# Reshaping a minibinder against a DUF4136 protein

The starting design was a 79-residue minibinder, modelled with its second and third helices lying against strands and loops of a bacterial DUF4136 domain-containing protein.

Target sequence: MKALFKFFWMIGLGACSYSFSGANVGNLKNVAIPVFDNLTSEPGIREKVTSDITNAIIEDNNLKVTDRRTADALLIGKITKLDDVPFAYEGSGNSFSTKDYKITIYTTIRFETVKDKKPVWEETISGWGRYSLTGSQNRNAGIEDAIKMITQNVVNKMVSNW

Starting design: SDDNLSPEDRAELEEIRRKMEEVKNADLTYDELAEKAIEIHEELIALSRKTGSAEVHRDKVQFFDWAIAELQKKKAAQQ

Here is the predicted structure of the unmutated complex.
Amino acid sequence: MKALFKFFWMIGLGACSYSFSGANVGNLKNVAIPVFDNLTSEPGIREKVTSDITNAIIEDNNLKVTDRRTADALLIGKITKLDDVPFAYEGSGNSFSTKDYKITIYTTIRFETVKDKKPVWEETISGWGRYSLTGSQNRNAGIEDAIKMITQNVVNKMVSNW
Amino acid sequence: SDDNLSPEDRAELEEIRRKMEEVKNADLTYDELAEKAIEIHEELIALSRKTGSAEVHRDKVQFFDWAIAELQKKKAAQQ
Repeated sequence: MKALFKFFWMIGLGACSYSFSGANVGNLKNVAIPVFDNLTSEPGIREKVTSDITNAIIEDNNLKVTDRRTADALLIGKITKLDDVPFAYEGSGNSFSTKDYKITIYTTIRFETVKDKKPVWEETISGWGRYSLTGSQNRNAGIEDAIKMITQNVVNKMVSNW
Repeated sequence: SDDNLSPEDRAELEEIRRKMEEVKNADLTYDELAEKAIEIHEELIALSRKTGSAEVHRDKVQFFDWAIAELQKKKAAQQ
């Protein structure tokens, strides 16, 4: 009993090691970044998200951004939700001049290889920003902050998987 | 989509639109406009989240942008 259980445990560890192997990313040099799909009603964010991520990957300088024909990997994304809510106020007073709102943008992003057609990773990545009616940040600034968070998370994810 | 508003949600949107027209046609002070704009914006937030309506979302964005611009005009007139 104990010897068979120990032997089965060792075999199981070997099988788990082989079964969780993802796509091989060590050979990837070129990535294509198709324009993100925008499934929300917010105009204009697909171009901003795509451009900000593309620029950040270029600045990171670990992968070359190319067109789809020469790429060995794809970064494919969808903007799935934009949520807009009153922000919880933690200061003194609840005057109209200090009322803030939180805008949250949700994406689903997949990084996959072309040759193996295997996903390297796929995640829901979100970011948020603040805006107010009378404060220093308008709604567009809140959206820009949310996209900056998404962009930073995407680059961090790509780096951590190399 | 806009086509998915229930009769109750349609009626709510039309009441909010009536409020928006009332605010736009009134000669409100800075403080009065800011208070009304916050109320209307939060009604549109709640309806947009409840319905997922693109029509409600568009009204929300357009009204808020209008309100910011109008408040800035009123603030500039105070200087």

On helix 2, binder His41, Glu42 and Ile45 gathered around target Tyr101, while binder Glu42 and Arg49 formed salt bridges with target Lys99 and Asp83, respectively. On helix 3, binder Lys60 paired with target Asp84, and binder Phe64, Ile68 and Leu71 leaned on target Leu133. All structures and changes in binding described here were computed, and none was checked by experiment.

## 1. H41R and A54Q

This pair was expected to hurt binding badly and was dropped. Binder His41 had rested on target Tyr101 and hydrogen-bonded to target Tyr131, whereas binder Ala54 only grazed target Ser41. The variant could not be placed reliably. A long, charged arginine may fit poorly beside those tyrosines, though neither swap was tested alone.

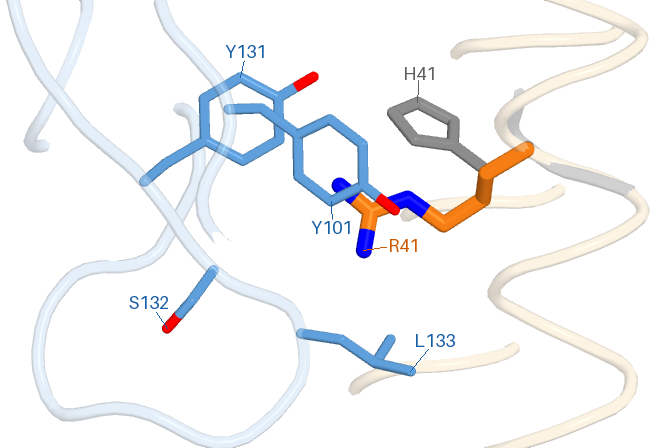
H41R overlaid on the earlier pose near target Tyr101 and Tyr131, with the old side chain gray, the new one orange and target residues blue. Throughout, dashed lines are the polar contacts of just the one model drawn; only those that persist from model to model count as bonds in the text.

## 2. F64H and I68S

Together, these swaps were expected to help, and the result became the working design. Binder Phe64 had touched target Tyr101, Tyr131, Ser132 and Leu133; histidine kept Tyr131 and Leu133 and added Arg139. Binder Ile68 had met target Leu133 and Asn138, while serine only brushed Leu133. A more polar ring may suit the arginine's surroundings, but the contacts did not clearly explain the gain.

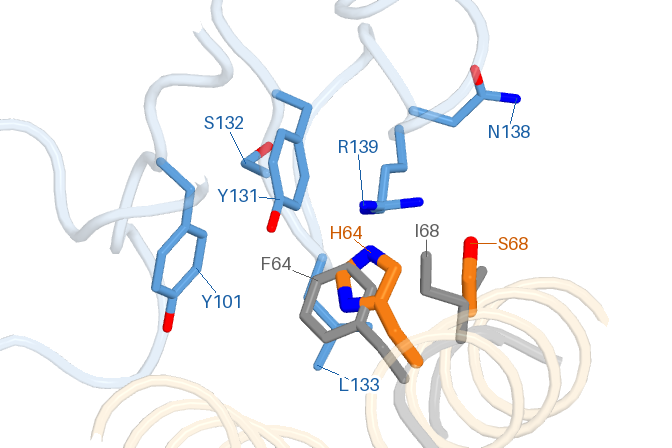
F64H and I68S beside target Tyr131, Leu133, Asn138 and Arg139.

## 3. I38M and V61S

The prediction was that these would hurt severely, so neither was kept. In the working design, binder Ile38 lay against target Lys99; methionine instead reached target Phe96, Ser97 and Leu133. Binder position 61 skimmed target Glu42 and Arg139 either way. Trading a branched side chain for a flexible one may have loosened the fit.

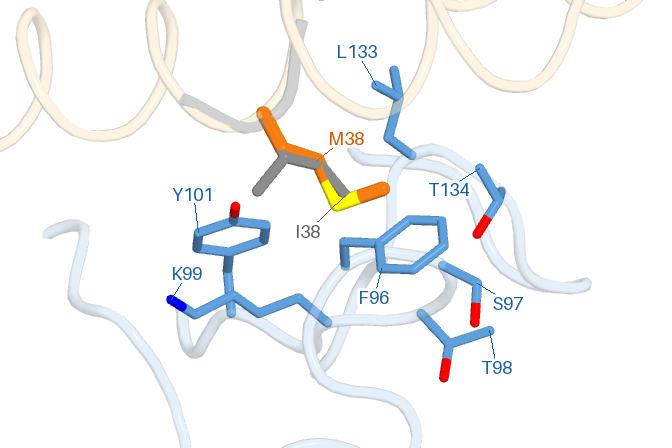
I38M among target Phe96, Ser97, Lys99 and Leu133.

## 4. K60N and V61Y

Little change in binding was expected, and the working design stood. Binder Asn60 gave up the salt bridge to target Asp84 but also removed a positive charge near target Arg139. Binder Tyr61 found target Pro43. These losses and gains may have cancelled.

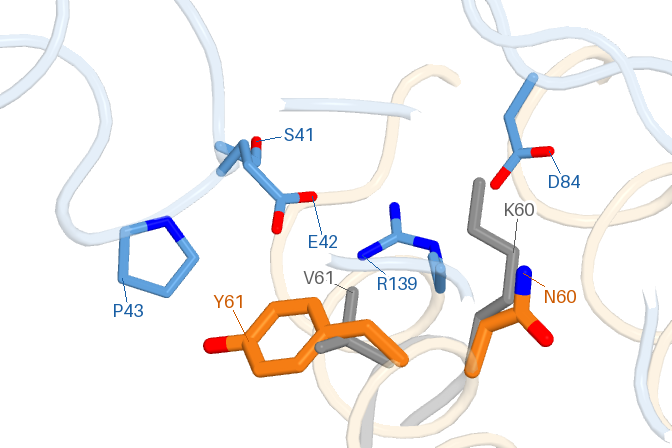
K60N and V61Y near target Pro43, Asp84 and Arg139.

## 5. I45Y and K60Y

The two tyrosines were expected to hurt and were set aside. Binder Tyr45 retained target Tyr101, reached Pro86 and hydrogen-bonded to the Asp84 backbone. Binder Tyr60 exchanged the salt bridge for a hydrogen bond to target Tyr131. Among other shifts, binder His41 and Glu42 lost their hydrogen bonds to target Tyr131 and Tyr101, suggesting that the bulky rings disturbed their neighbours.

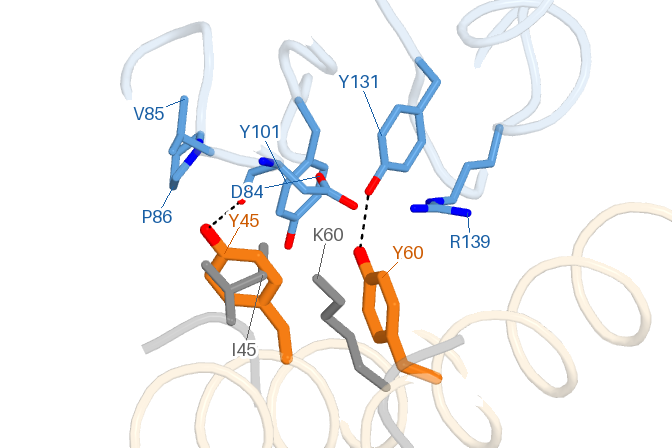
I45Y and K60Y with target Asp84, Pro86, Tyr101 and Tyr131.

## 6. I45W and H64E

Expected to hurt greatly, this design was discarded. Binder Ile45 had contacted target Tyr101, and binder His64 had lain against target Tyr131, Leu133 and Arg139. No dependable arrangement emerged afterward. Tryptophan may have been too large, or glutamate a poor substitute for a ring despite the nearby positive charge.

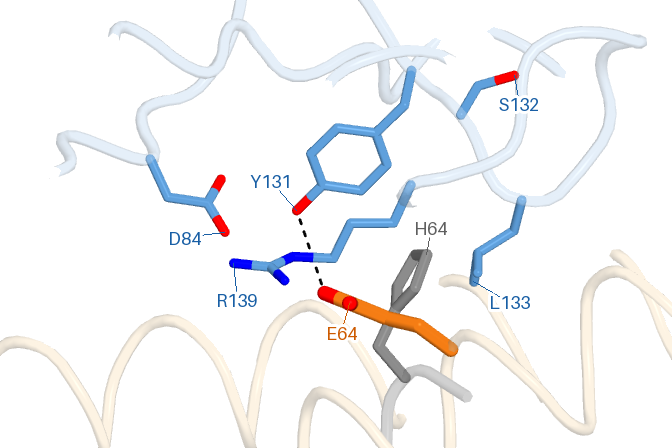
H64E near target Asp84, Tyr131, Leu133 and Arg139.

## 7. Y30S and I38Y

These swaps were predicted to hurt, leaving the working design unchanged. Binder Ser30 lost a faint contact with target Thr134. Binder Tyr38 kept target Lys99 and added Tyr101, Leu133 and a hydrogen bond to Thr134. The wider contact did not account for the outcome: touching more of the target need not improve a design.

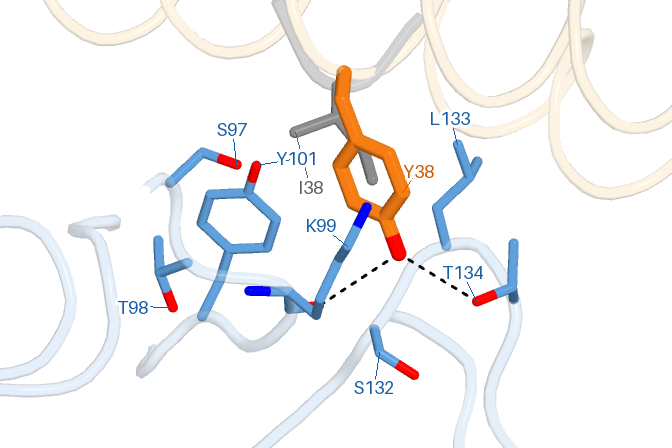
I38Y beside target Lys99, Tyr101, Leu133 and Thr134.

## 8. E35L and A37H

This combination was expected to hurt sharply and went no further. Binder Glu35 had no consistent target partner, and binder Ala37 only just reached target Leu133, yet the variant had no trustworthy placement. The old contacts explained little, although histidine might have crowded the target loop.

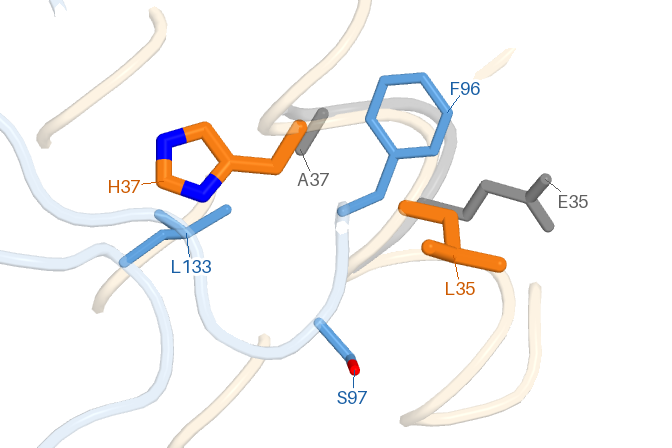
E35L and A37H overlaid on the earlier pose near target Phe96, Ser97 and Leu133.

## 9. A34K and A54D

Adding these charges was expected to hurt, so both alanines stayed. Where contact had been slight, binder Lys34 now pressed on target Thr134, and binder Asp54 hydrogen-bonded to target Ser41. Binder Ser68 also gained a bond to the target Leu133 backbone. Perhaps these gains did not repay the cost of stripping water from charged groups.

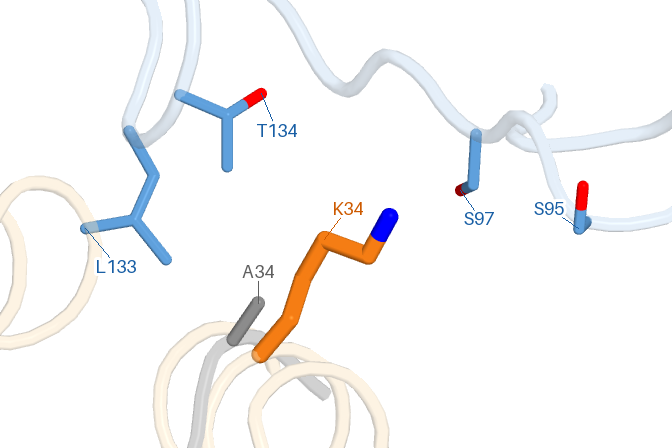
A34K near target Leu133 and Thr134.

## 10. A34L and R49A

The pair was predicted to hurt heavily and was rejected. Binder Ala34 had grazed target Leu133 and Thr134, while binder Arg49 had rested on target Val85. With no reliable model of the new complex, crowding by leucine and loss of the arginine's reach both remained plausible causes.

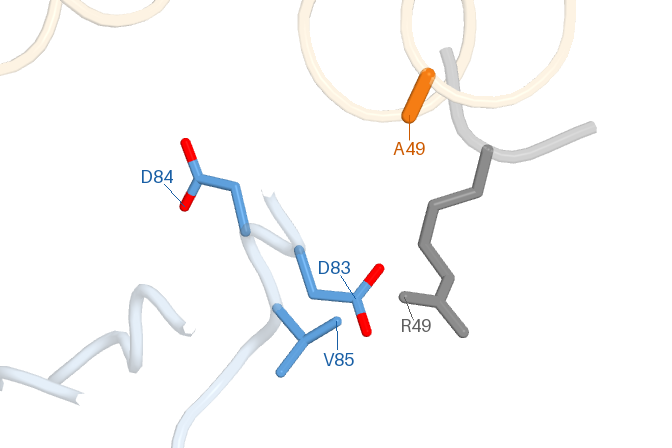
R49A overlaid on the earlier pose beside target Asp83, Asp84 and Val85.

## 11. H64Y

This single swap was expected to help, and it joined Ser68 in the working design. Binder Tyr64 preserved histidine's contacts with target Tyr131, Leu133 and Arg139, added Ser132, and hydrogen-bonded to the backbones of Ser132 and Arg139. Tyrosine probably suited this site by combining a broad ring for packing with a hydroxyl able to both donate and accept hydrogen bonds.

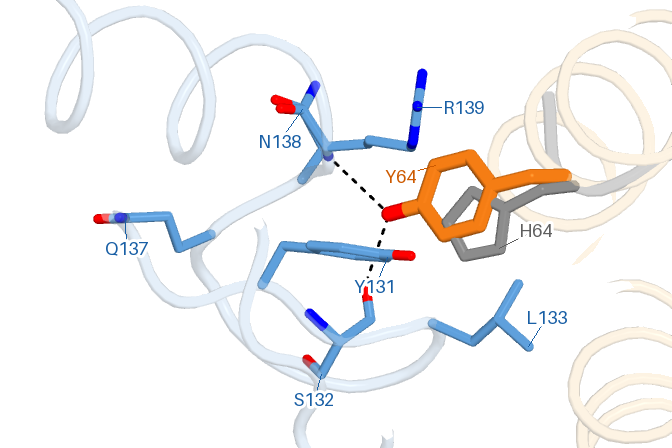
H64Y among target Tyr131, Ser132, Leu133 and Arg139.

## 12. Y30F

Predicted binding was essentially unchanged, and the swap was not adopted. Binder Phe30 sat more fully against target Thr134 than tyrosine had. Neither that closer contact nor the missing hydroxyl seemed to matter much.

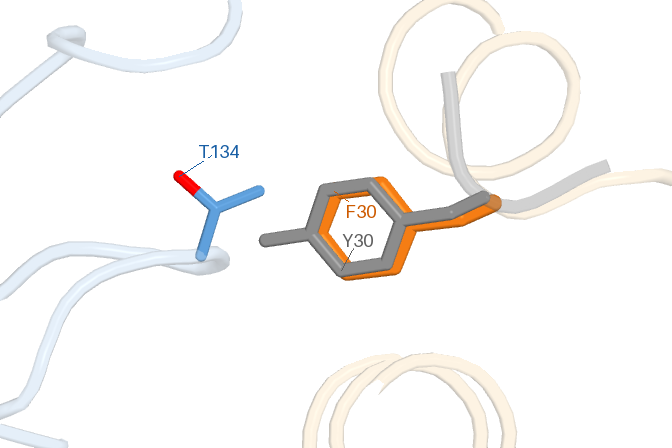
Y30F next to target Thr134.

## 13. R49K and Y64F

These conservative swaps were expected to hurt and were not retained. In the working design, binder Arg49 formed a salt bridge with target Asp83 and touched Val85; lysine held neither. Binder Phe64 kept the ring's packing but lost the backbone hydrogen bonds. Either loss could have been responsible, suggesting that preserving charge and ring shape was not enough.

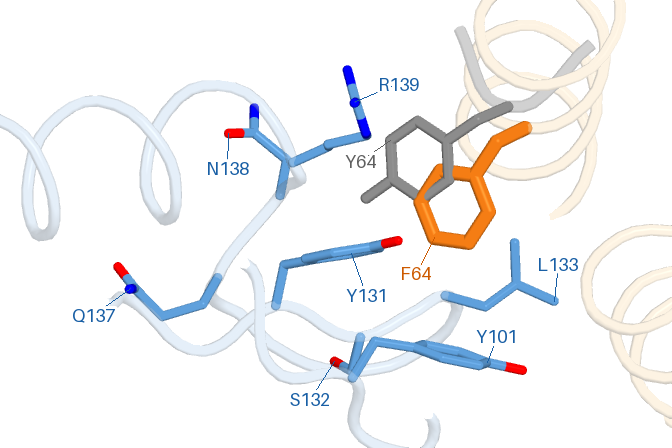
Y64F among target Tyr131, Ser132, Leu133 and Arg139.

## 14. S68Y

The swap was expected to make little difference, so serine stayed. Binder Tyr68 turned light touches on target Leu133 and Asn138 into fuller packing and hydrogen-bonded to the backbones of target Gly135 and Ser136. The contacts did not reveal why this brought no advantage.

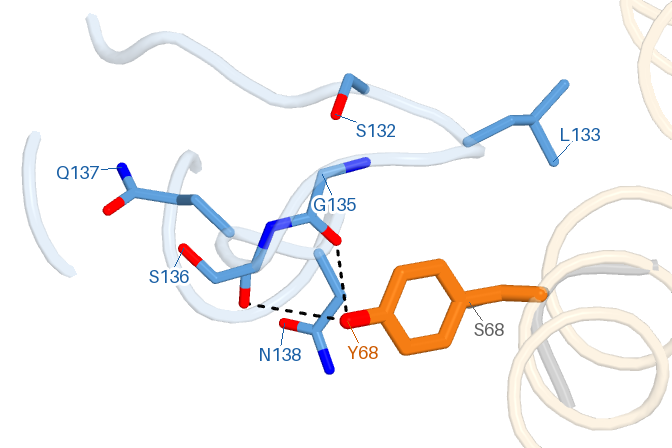
S68Y beside target Leu133, Gly135, Ser136 and Asn138.

## 15. I38Y and R49Y

In combination, these were expected to hurt, and the working design was retained. Binder Tyr38 again spread across target Lys99, Tyr101, Leu133 and Thr134, hydrogen-bonding to the threonine. Binder Tyr49 lost hold of target Asp83 and Val85. The missing salt bridge was a plausible cause, but Tyr38 had also appeared in design 7 and could have contributed.

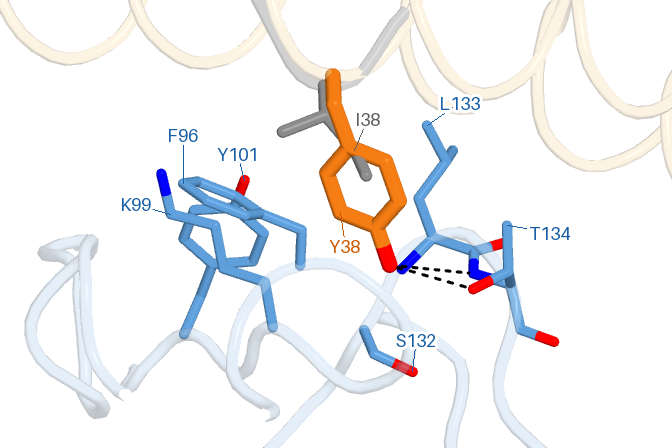
I38Y with target Lys99, Tyr101, Leu133 and Thr134.

## What this target wants from a binder

The best design carried F64Y and I68S and was predicted to bind far better than the start.

Final design: SDDNLSPEDRAELEEIRRKMEEVKNADLTYDELAEKAIEIHEELIALSRKTGSAEVHRDKVQFYDWASAELQKKKAAQQ

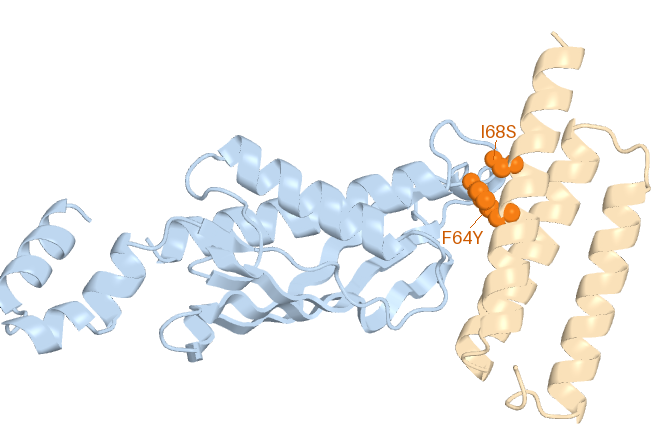
The final complex, with the target pale blue, the binder pale orange and the side chains changed by F64Y and I68S as orange spheres.

The predictions most clearly favored tyrosine at binder position 64, packing against target Tyr131 and Leu133 while bonding to nearby backbone. They also favored keeping binder His41 and Glu42 as hydrogen-bond partners for the target's tyrosines, with Glu42 and Arg49 opposite complementary charges and branched, hydrophobic isoleucines at 38 and 45. That evidence was less direct, coming from paired swaps or, for Glu42, contacts alone. Binder His57, against target Ser41 and Glu42, and binder Leu71, against target Leu133, were never varied.

Binder position 68 tolerated serine or tyrosine, and position 30 tyrosine or phenylalanine. Binder Lys60 kept its salt bridge, though one paired design lost it without evident cost. The predictions disfavored designs that put large rings at binder positions 38 or 45, replaced His41 or Arg49, or enlarged the alanines at 34, 37 and 54, even when new contacts appeared.